Target, an ATP-dependent DNA ligase family profile domain-containing protein from an unclassified Bradyrhizobium (possibly a single domain of it): MMVMQENDRVRLITKGGLDWSKRFPWIVESALKLRQQQFILDGEAVVLGVDGMSDFDALHSREHDQEAQFFAFDMLAGGGDDFRRLPLLLRKQNLAALLARGADGIHAHRSNKARSAPICFATPA

Starting design, a 63-residue minibinder: NPIPTIEDVEEQRYRRLKRLYRAYRRNPGDPELLDRLREEWESSGDDFEDFDDFMEYLEREFG

Predicted starting complex, target first:
């Protein structure tokens, strides 16, 4: 899922092109609290279970949509600039800087999932 | 390929809604087309109180 922000507009866009911005209000609210007003993040929406692990049944039930958080593993754009040409390390550094002040519903994913970046770029190995 | 904007994504949704609604008009008995239209209504979370209001909007827009 992408989190897109353009000033006061936030959109949560699925791989299939659906707009889930009203489904996950905590993710939208958290994005608006970040210090940058222009970015595109790639990541996953997650509902955490009582054990602190991802609960797929809770996410699919749609009974816990207000509790869904975003785990970002890549930053595709920031400050009006396209980051897809940057090395992965620099994209992750920009992501960490964006999230450094914290928003409770958006986190940096410690993951190998950076390969969800657009296919048209050669990502550094 | 340029970085997508919110306007680009919204235009892609508009074109998708047009294709879906026109396909539904040609085959209103197809439950898969109806299910896709319900998904679009639910996911936009909306200006429309119910699915019938959404379908009326699509008829005015694409009919």
């Amino acid at each position: 899922m992408m989190v897109m922000q353009e000033n006061d507009r936030v959109r949560l866009i699925t791989k299939g092109g659906l707009d889930w911005s009203k489904r996950f209000p905590w993710i939208v609210e958290s994005a608006l609290k970040l210090r940058q007003q222009q970015f595109i993040l790639d990541g996953e929406a997650v509902v955490l279970g009582v054990d602190g692990m991802s609960d797929f049944d809770a996410l699919h039930s749609r009974e816990h949509d207000q509790e869904a958080q975003f785990f970002a593993f890549d930053m595709l754009a920031g400050g009006g600039d396209d980051f897809r040409r940057l090395p992965l390390l620099l994209r992750k550094q920009n992501l960490a800087a964006l999230l450094a002040r914290g928003a409770d519903g958006i986190h940096a994913h410690r993951s190998n999932k950076a390969r969800s970046a657009p296919i048209c770029f050669a990502t550094p190995a | 390929n340029p970085i997508p904007t919110i306007e680009d994504v919204e235009e892609q949704r508009y074109r998708r809604l047009k294709r879906l609604y026109r396909a539904y008009r040609r085959n209103p008995g197809d439950p898969e087309l109806l299910d896709r239209l319900r998904e679009e209504w639910e996911s936009s979370g909306d200006d429309f109180e119910d699915f019938d209001d959404f379908m009326e909007y699509l008829e005015r827009e694409f009919g």

The target site comprised strand residues, including M4, E6, R9, R11, I13, I40, L76 and A77, and loop residues, including G16 to W20, K22, R23, R62, D82 and R84. All structures and outcomes described here were computed, not measured.

In the starting design, N1 of the binder's opening loop made a backbone hydrogen bond to target R84, while I3 lay against target I40, L76, A77, D82 and R84. In helix 1, I6 rested on target M4, E6, R9 and R11 and hydrogen-bonded to E6 through the backbone. Binder V9 touched target M4 and I13, E10 formed a salt bridge with target R11, and R16 hydrogen-bonded to the backbone of target G17. In helix 2, E39 and E40 leaned on target L18. All mutations below were in the binder, and the starting design was the first lead.

## Trial 1: I3V and E39Y

One would expect the I3V/E39Y variant to bind much more weakly than the starting design. No reliable binding mode emerged. Valine may have been too short for the patch around target I40, or tyrosine may have fitted poorly beside target L18; the effects could not be separated.

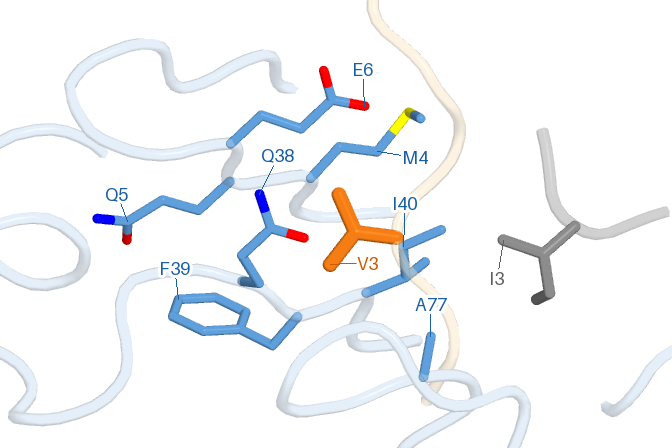
I3V overlaid on the earlier pose near target I40 and A77, with the old side chain gray, the new one orange and target residues blue. Here and below, any dashes link polar atoms that lie close in one sampled model; a bond that most other predictions lack is treated as absent in the text.

## Trial 2: E7D and S44Y

E7D with S44Y was a predicted improvement on the current lead. In helix 1, E7 had lacked a consistent partner, whereas the shorter D7 formed a salt bridge with target R9, plausibly because its carboxylate was better placed. Position 44 in helix 2 only grazed target K22 as either residue. Binder R13 also gained a salt bridge to target D19, and S43 settled against target W20. Both mutations were carried forward.

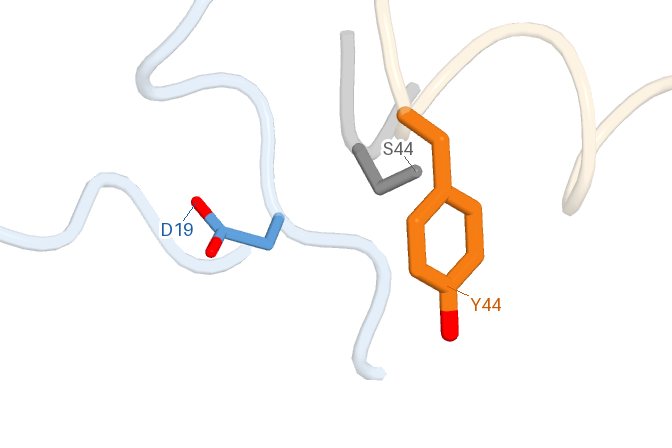
S44Y, shown with target D19.

## Trial 3: E10D and Q12E

In the prediction, E10D with Q12E seemed to hurt binding severely. The variant could not be placed on the target with confidence. E10 had paired with target R11, while its helix 1 neighbour Q12 had no lasting contact. Aspartate retained the charge with less reach, but the contacts did not establish a cause.

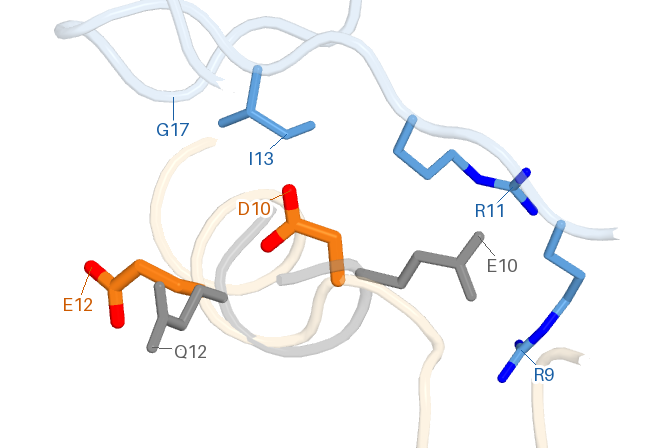
E10D and Q12E overlaid on the earlier pose, with target R9, R11, I13 and G17.

## Trial 4: E42F and E49K

Following E42F and E49K, the modelled complex was more stable. In helix 2, E42 had formed a salt bridge with target R62; F42 instead lay against target W20, R23 and R62. An aromatic ring suits such a site, since it can pack against both tryptophan and the flat ends of arginines. Binder E39 left target L18 and took over the bridge to R62. Loop position 49 made no regular contact before or after, so F42 was the likelier contributor, though it was not tested alone. Both mutations were retained.

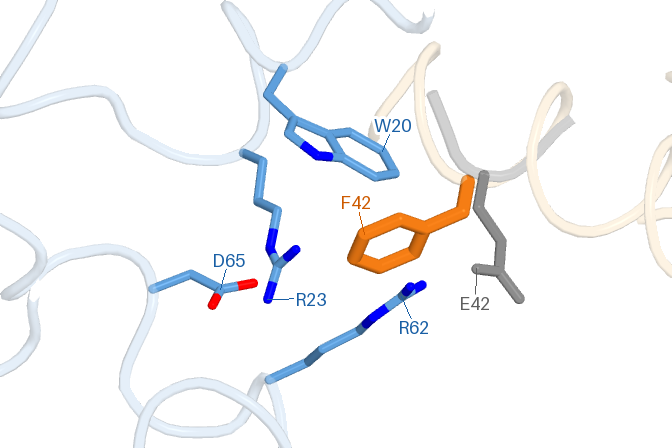
E42F among target W20, R23, R62 and D65.

## Trial 5: P4R and T5I

According to the model, P4R with T5I likely diminished binding greatly. The binder adopted a different pose. P4 had rested on target F121, but R4 found no stable partner. T5 had only brushed target M4 and E6, whereas I5 occupied the I40, D82 and R84 patch that binder I3 had used. Losing the rigid proline while adding a competing hydrophobic residue may have shifted the loop's register.

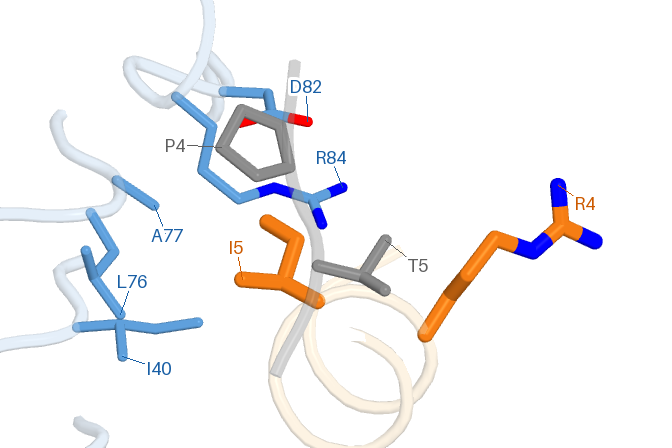
T5I and P4R, with the old binder overlaid on the new pose beside target I40, L76, A77, D82 and R84.

## Trial 6: E10S and D47E

Carrying E10S and D47E, the predicted complex appeared far less stable than the current lead. No dependable pose was found. Serine removed the charge that had paired with target R11, and glutamate lengthened the loop side chain that had paired with target K22. Either change could have disrupted a useful salt bridge.

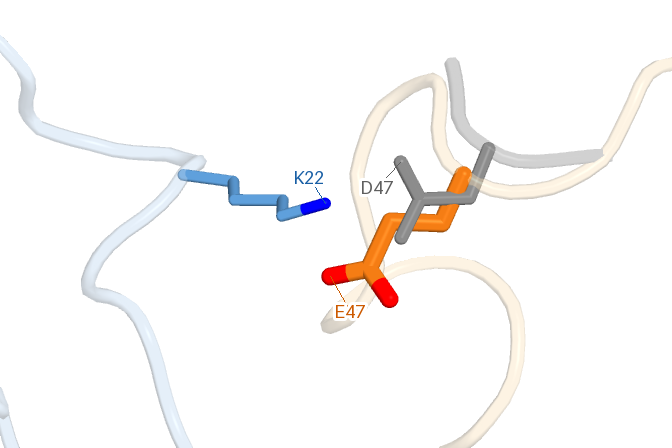
D47E overlaid on the earlier pose beside target K22.

## Trial 7: E10D and Q12E

On the current lead, one would expect E10D with Q12E to leave binding about as tight. D10 preserved the bridge to target R11, and position 12 remained unengaged. Binder I6 gained contact with target Q5, while F42 and S43 lost target W20. The same pair had been very damaging in trial 3, suggesting that the intervening E42F and E49K made the interface more tolerant.

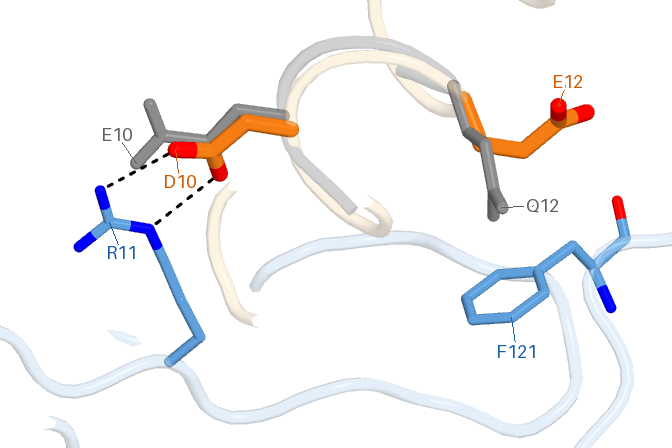
E10D and Q12E, shown with target R11 and F121.

## Trial 8: Q12E and E56A

Q12E with E56A gave essentially no predicted change from the current lead. Neither position 12 nor position 56, in helix 3, held a persistent target contact before or after, which probably explained the tolerance. The lead stayed as it was.

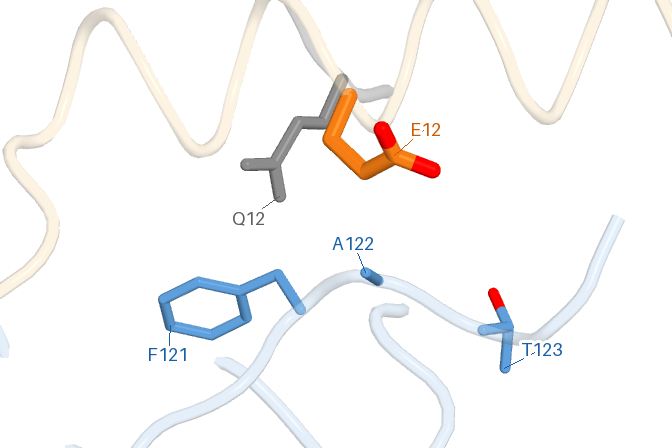
Q12E, shown with target F121, A122 and T123.

## Trial 9: I6K and S43F

I6K with S43F seemed to hurt predicted binding badly. The complex had no trustworthy arrangement. Lysine put a positive charge where I6 had nestled against target R9 and R11, inviting repulsion. Phenylalanine might also have crowded target W20, which the small S43 had touched.

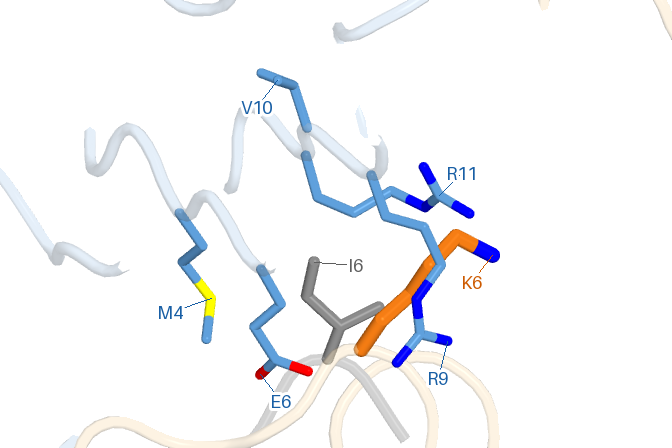
I6K overlaid on the earlier pose, with target M4, E6, R9, V10 and R11.

## Trial 10: I3P and E39D

Following I3P and E39D, the computed complex was much less stable. P3 still touched target D82 and R84 but lost isoleucine's contacts with I40 and A77. D39 kept the salt bridge to target R62. The loss of hydrophobic packing at position 3 was therefore the more apparent explanation.

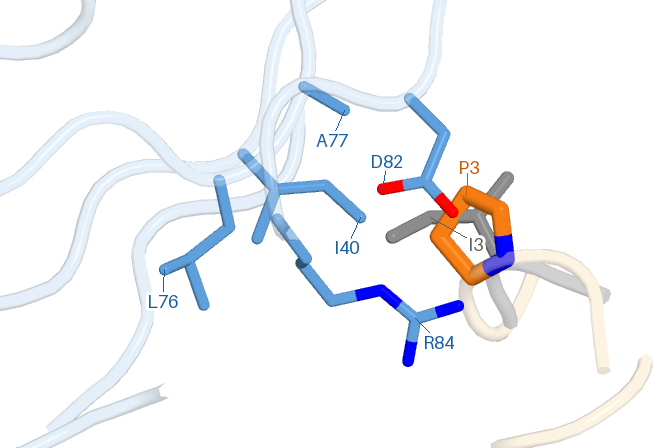
I3P beside target I40, L76, A77, D82 and R84.

## Trial 11: I3L and I6Y

The model indicated that I3L with I6Y likely diminished binding sharply. It offered no confident placement. Leucine altered the branching of the side chain at target I40 and A77, and tyrosine added bulk among target M4, E6, R9 and R11. Shape, beyond hydrophobicity alone, probably mattered at one or both sites.

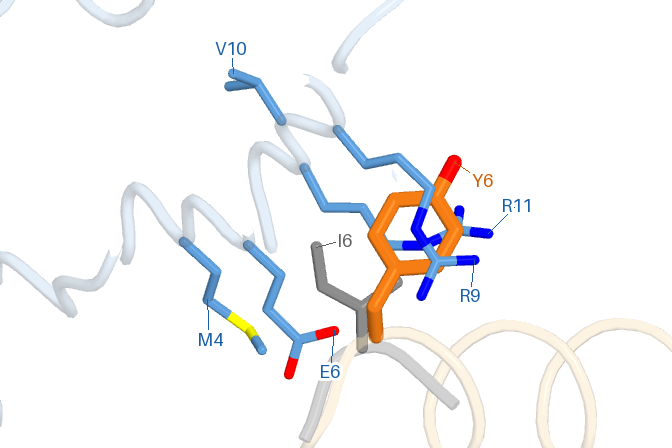
I6Y beside target M4, E6, R9, V10 and R11.

## Trial 12: P4W and E10D

Carrying P4W and E10D, the modelled complex appeared much less stable than the current lead. Its pose was unresolved. Because D10 had maintained the bridge to target R11 in trial 7, suspicion fell mainly on tryptophan, which replaced the compact, loop-stiffening proline that had touched target F121.

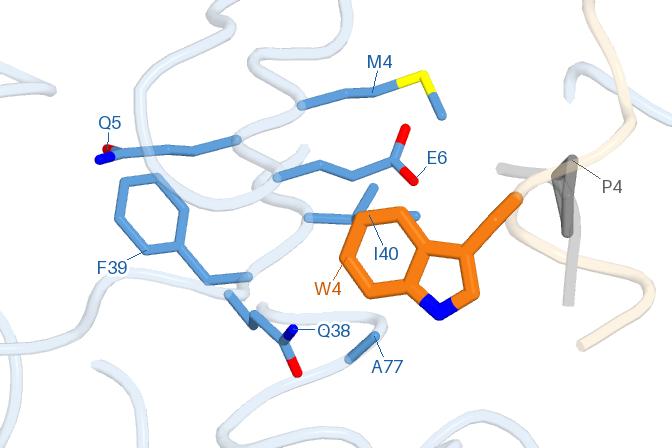
P4W, shown with target M4, Q5, E6, Q38, F39, I40 and A77.

## Trial 13: I3T and G45T

One would expect the I3T/G45T variant to bind far more weakly than the current lead. No credible pose resulted. Threonine brought a smaller, polar side chain to target I40 and A77. It also replaced a loop glycine that had skimmed target K22, possibly restricting the turn after helix 2.

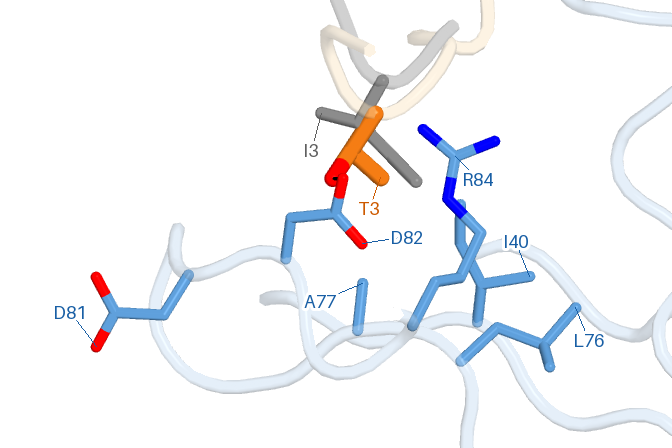
I3T beside target I40, L76, A77, D81, D82 and R84.

## Trial 14: D7L and E40K

D7L with E40K was a large predicted regression from the current lead. The binder moved to another pose, in which L7 touched target M4 in place of the bridge to R9, and K40 no longer held target L18. Removing acidic groups and adding lysine probably suited this arginine-rich surface poorly.

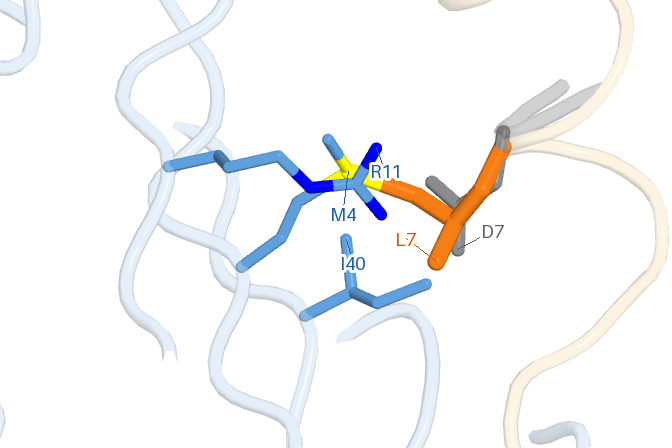
D7L, with the old binder overlaid on the new pose near target M4, R11 and I40.

## Trial 15: R13K and G45D

R13K with G45D seemed to hurt computed binding substantially. K13 retained arginine's packing and salt bridge with target D19, and D45 made fuller contact with target K22 than glycine had. However, binder R16, E40 and F42 lost their packing on target G17, L18 and W20, respectively, and binder E10 came near the like-charged target D19. These indirect changes apparently outweighed the preserved local contacts.

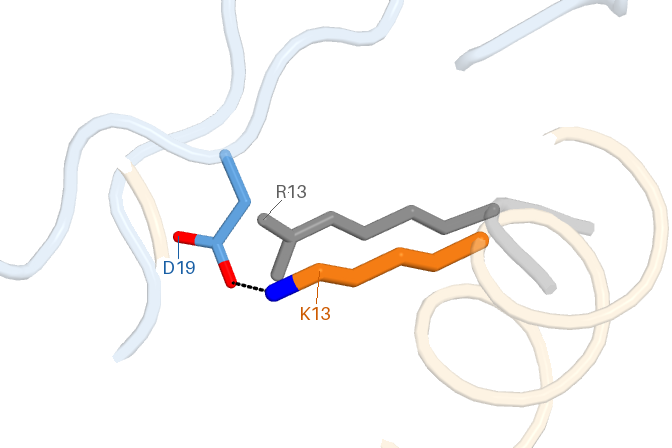
R13K beside target D19.

## Trial 16: E10D and E40Y

Following E10D and E40Y, the predicted complex was more stable. D10 kept the bridge to target R11, and Y40 stayed against target L18, where a ring should complement leucine better than glutamate did. Binder I6 added contact with target Q5, and R16 moved its hydrogen bond from the backbone of target G17 to that of G16. Binder R13 approached the like-charged target R11. Trial 7, where E10D brought no gain, pointed toward Y40 without isolating it. Both mutations were carried forward.

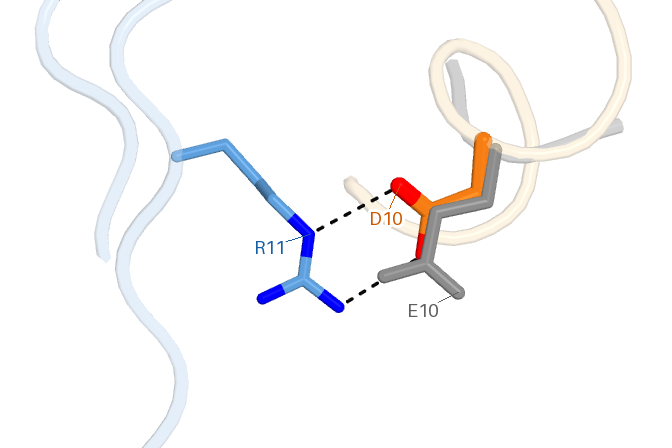
E10D beside target R11.

## Trial 17: R16G and Y40L

By the model's account, R16G with Y40L likely diminished binding. Glycine gave up the hydrogen bond to target G16, only skimmed target T123, and may have loosened helix 1. L40 still met target L18, though with a smaller side chain. Binder R13 left target R11 and hydrogen-bonded to the backbone of G17, and binder E39 regained target L18, but this evidently did not compensate.

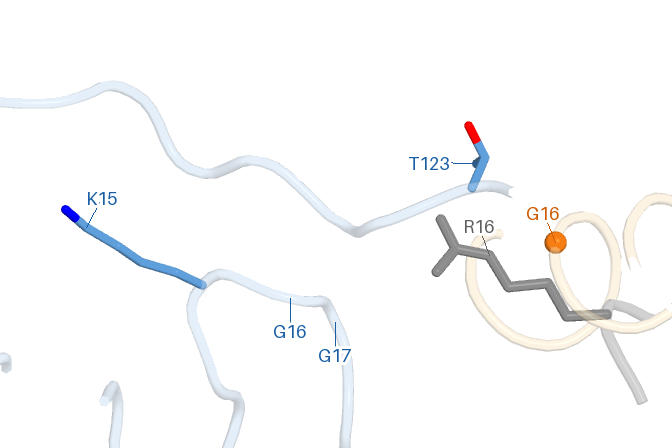
R16G, shown with target K15, G16, G17 and T123.

## Trial 18: N1D and R13M

Carrying N1D and R13M, the computed complex appeared far less stable than the current lead. D1 retained the backbone hydrogen bond to target R84. M13 kept the packing on target L18 and D19 while removing the like-charge approach to R11. Elsewhere, binder I3 lost target L76, E39 lost its bridge to target R62, and F42 lost target W20. The local contacts did not explain these distant losses.

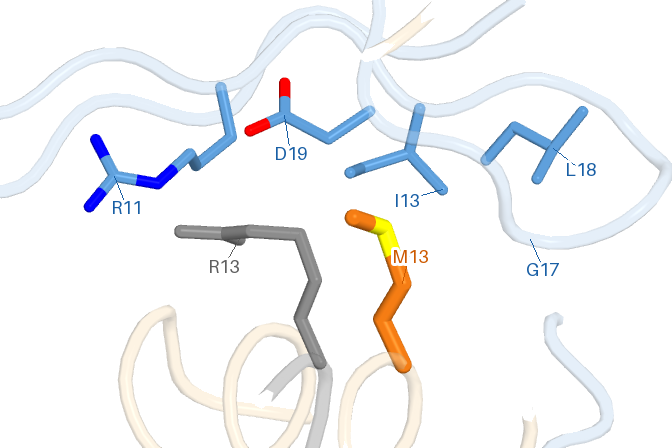
R13M among target R11, I13, G17, L18 and D19.

## Final design

The best design came from trial 16 and carried E7D, E10D, E40Y, E42F, S44Y and E49K. It had a confidently modelled interface and was predicted to bind far better than the starting design.

Final sequence: NPIPTIDDVDEQRYRRLKRLYRAYRRNPGDPELLDRLREYWFSYGDDFKDFDDFMEYLEREFG

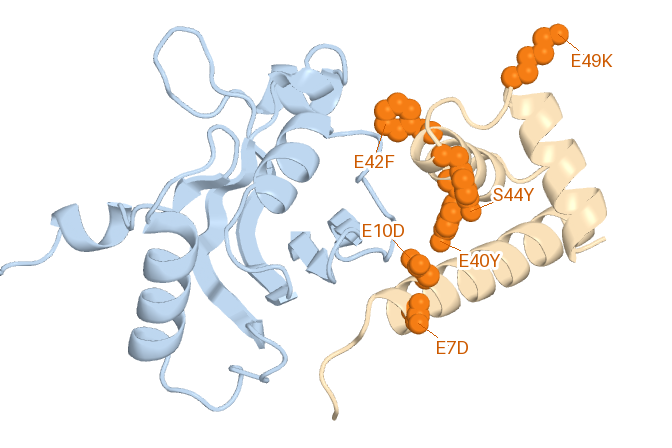
The whole final complex, with the target pale blue, the binder pale orange and side chains differing from the start as orange spheres.

## What the predictions favored

The predictions favored isoleucine at binder position 3, against target I40, L76 and A77, and at position 6, against target M4 and the R9/R11 strand, with proline at position 4. Every variant altering these residues fared much worse, although each included a second mutation.

Acidic binder residues at positions 7, 10, 39 and 47 matched target R9, R11, R62 and K22, respectively. Aromatic residues at positions 40 and 42 suited target L18 and the W20/R23/R62 cluster. Binder R13 and R16 were best retained along the target's G16 to D19 loop, as were the small S43 and G45 near target W20 and K22. Positions 12 and 56 tolerated change in the trial 4 design.

The results argued against reshaping the binder's opening loop, placing lysine at position 6, stripping acids that faced basic target residues, or assuming that a conservative substitution would leave the wider interface intact.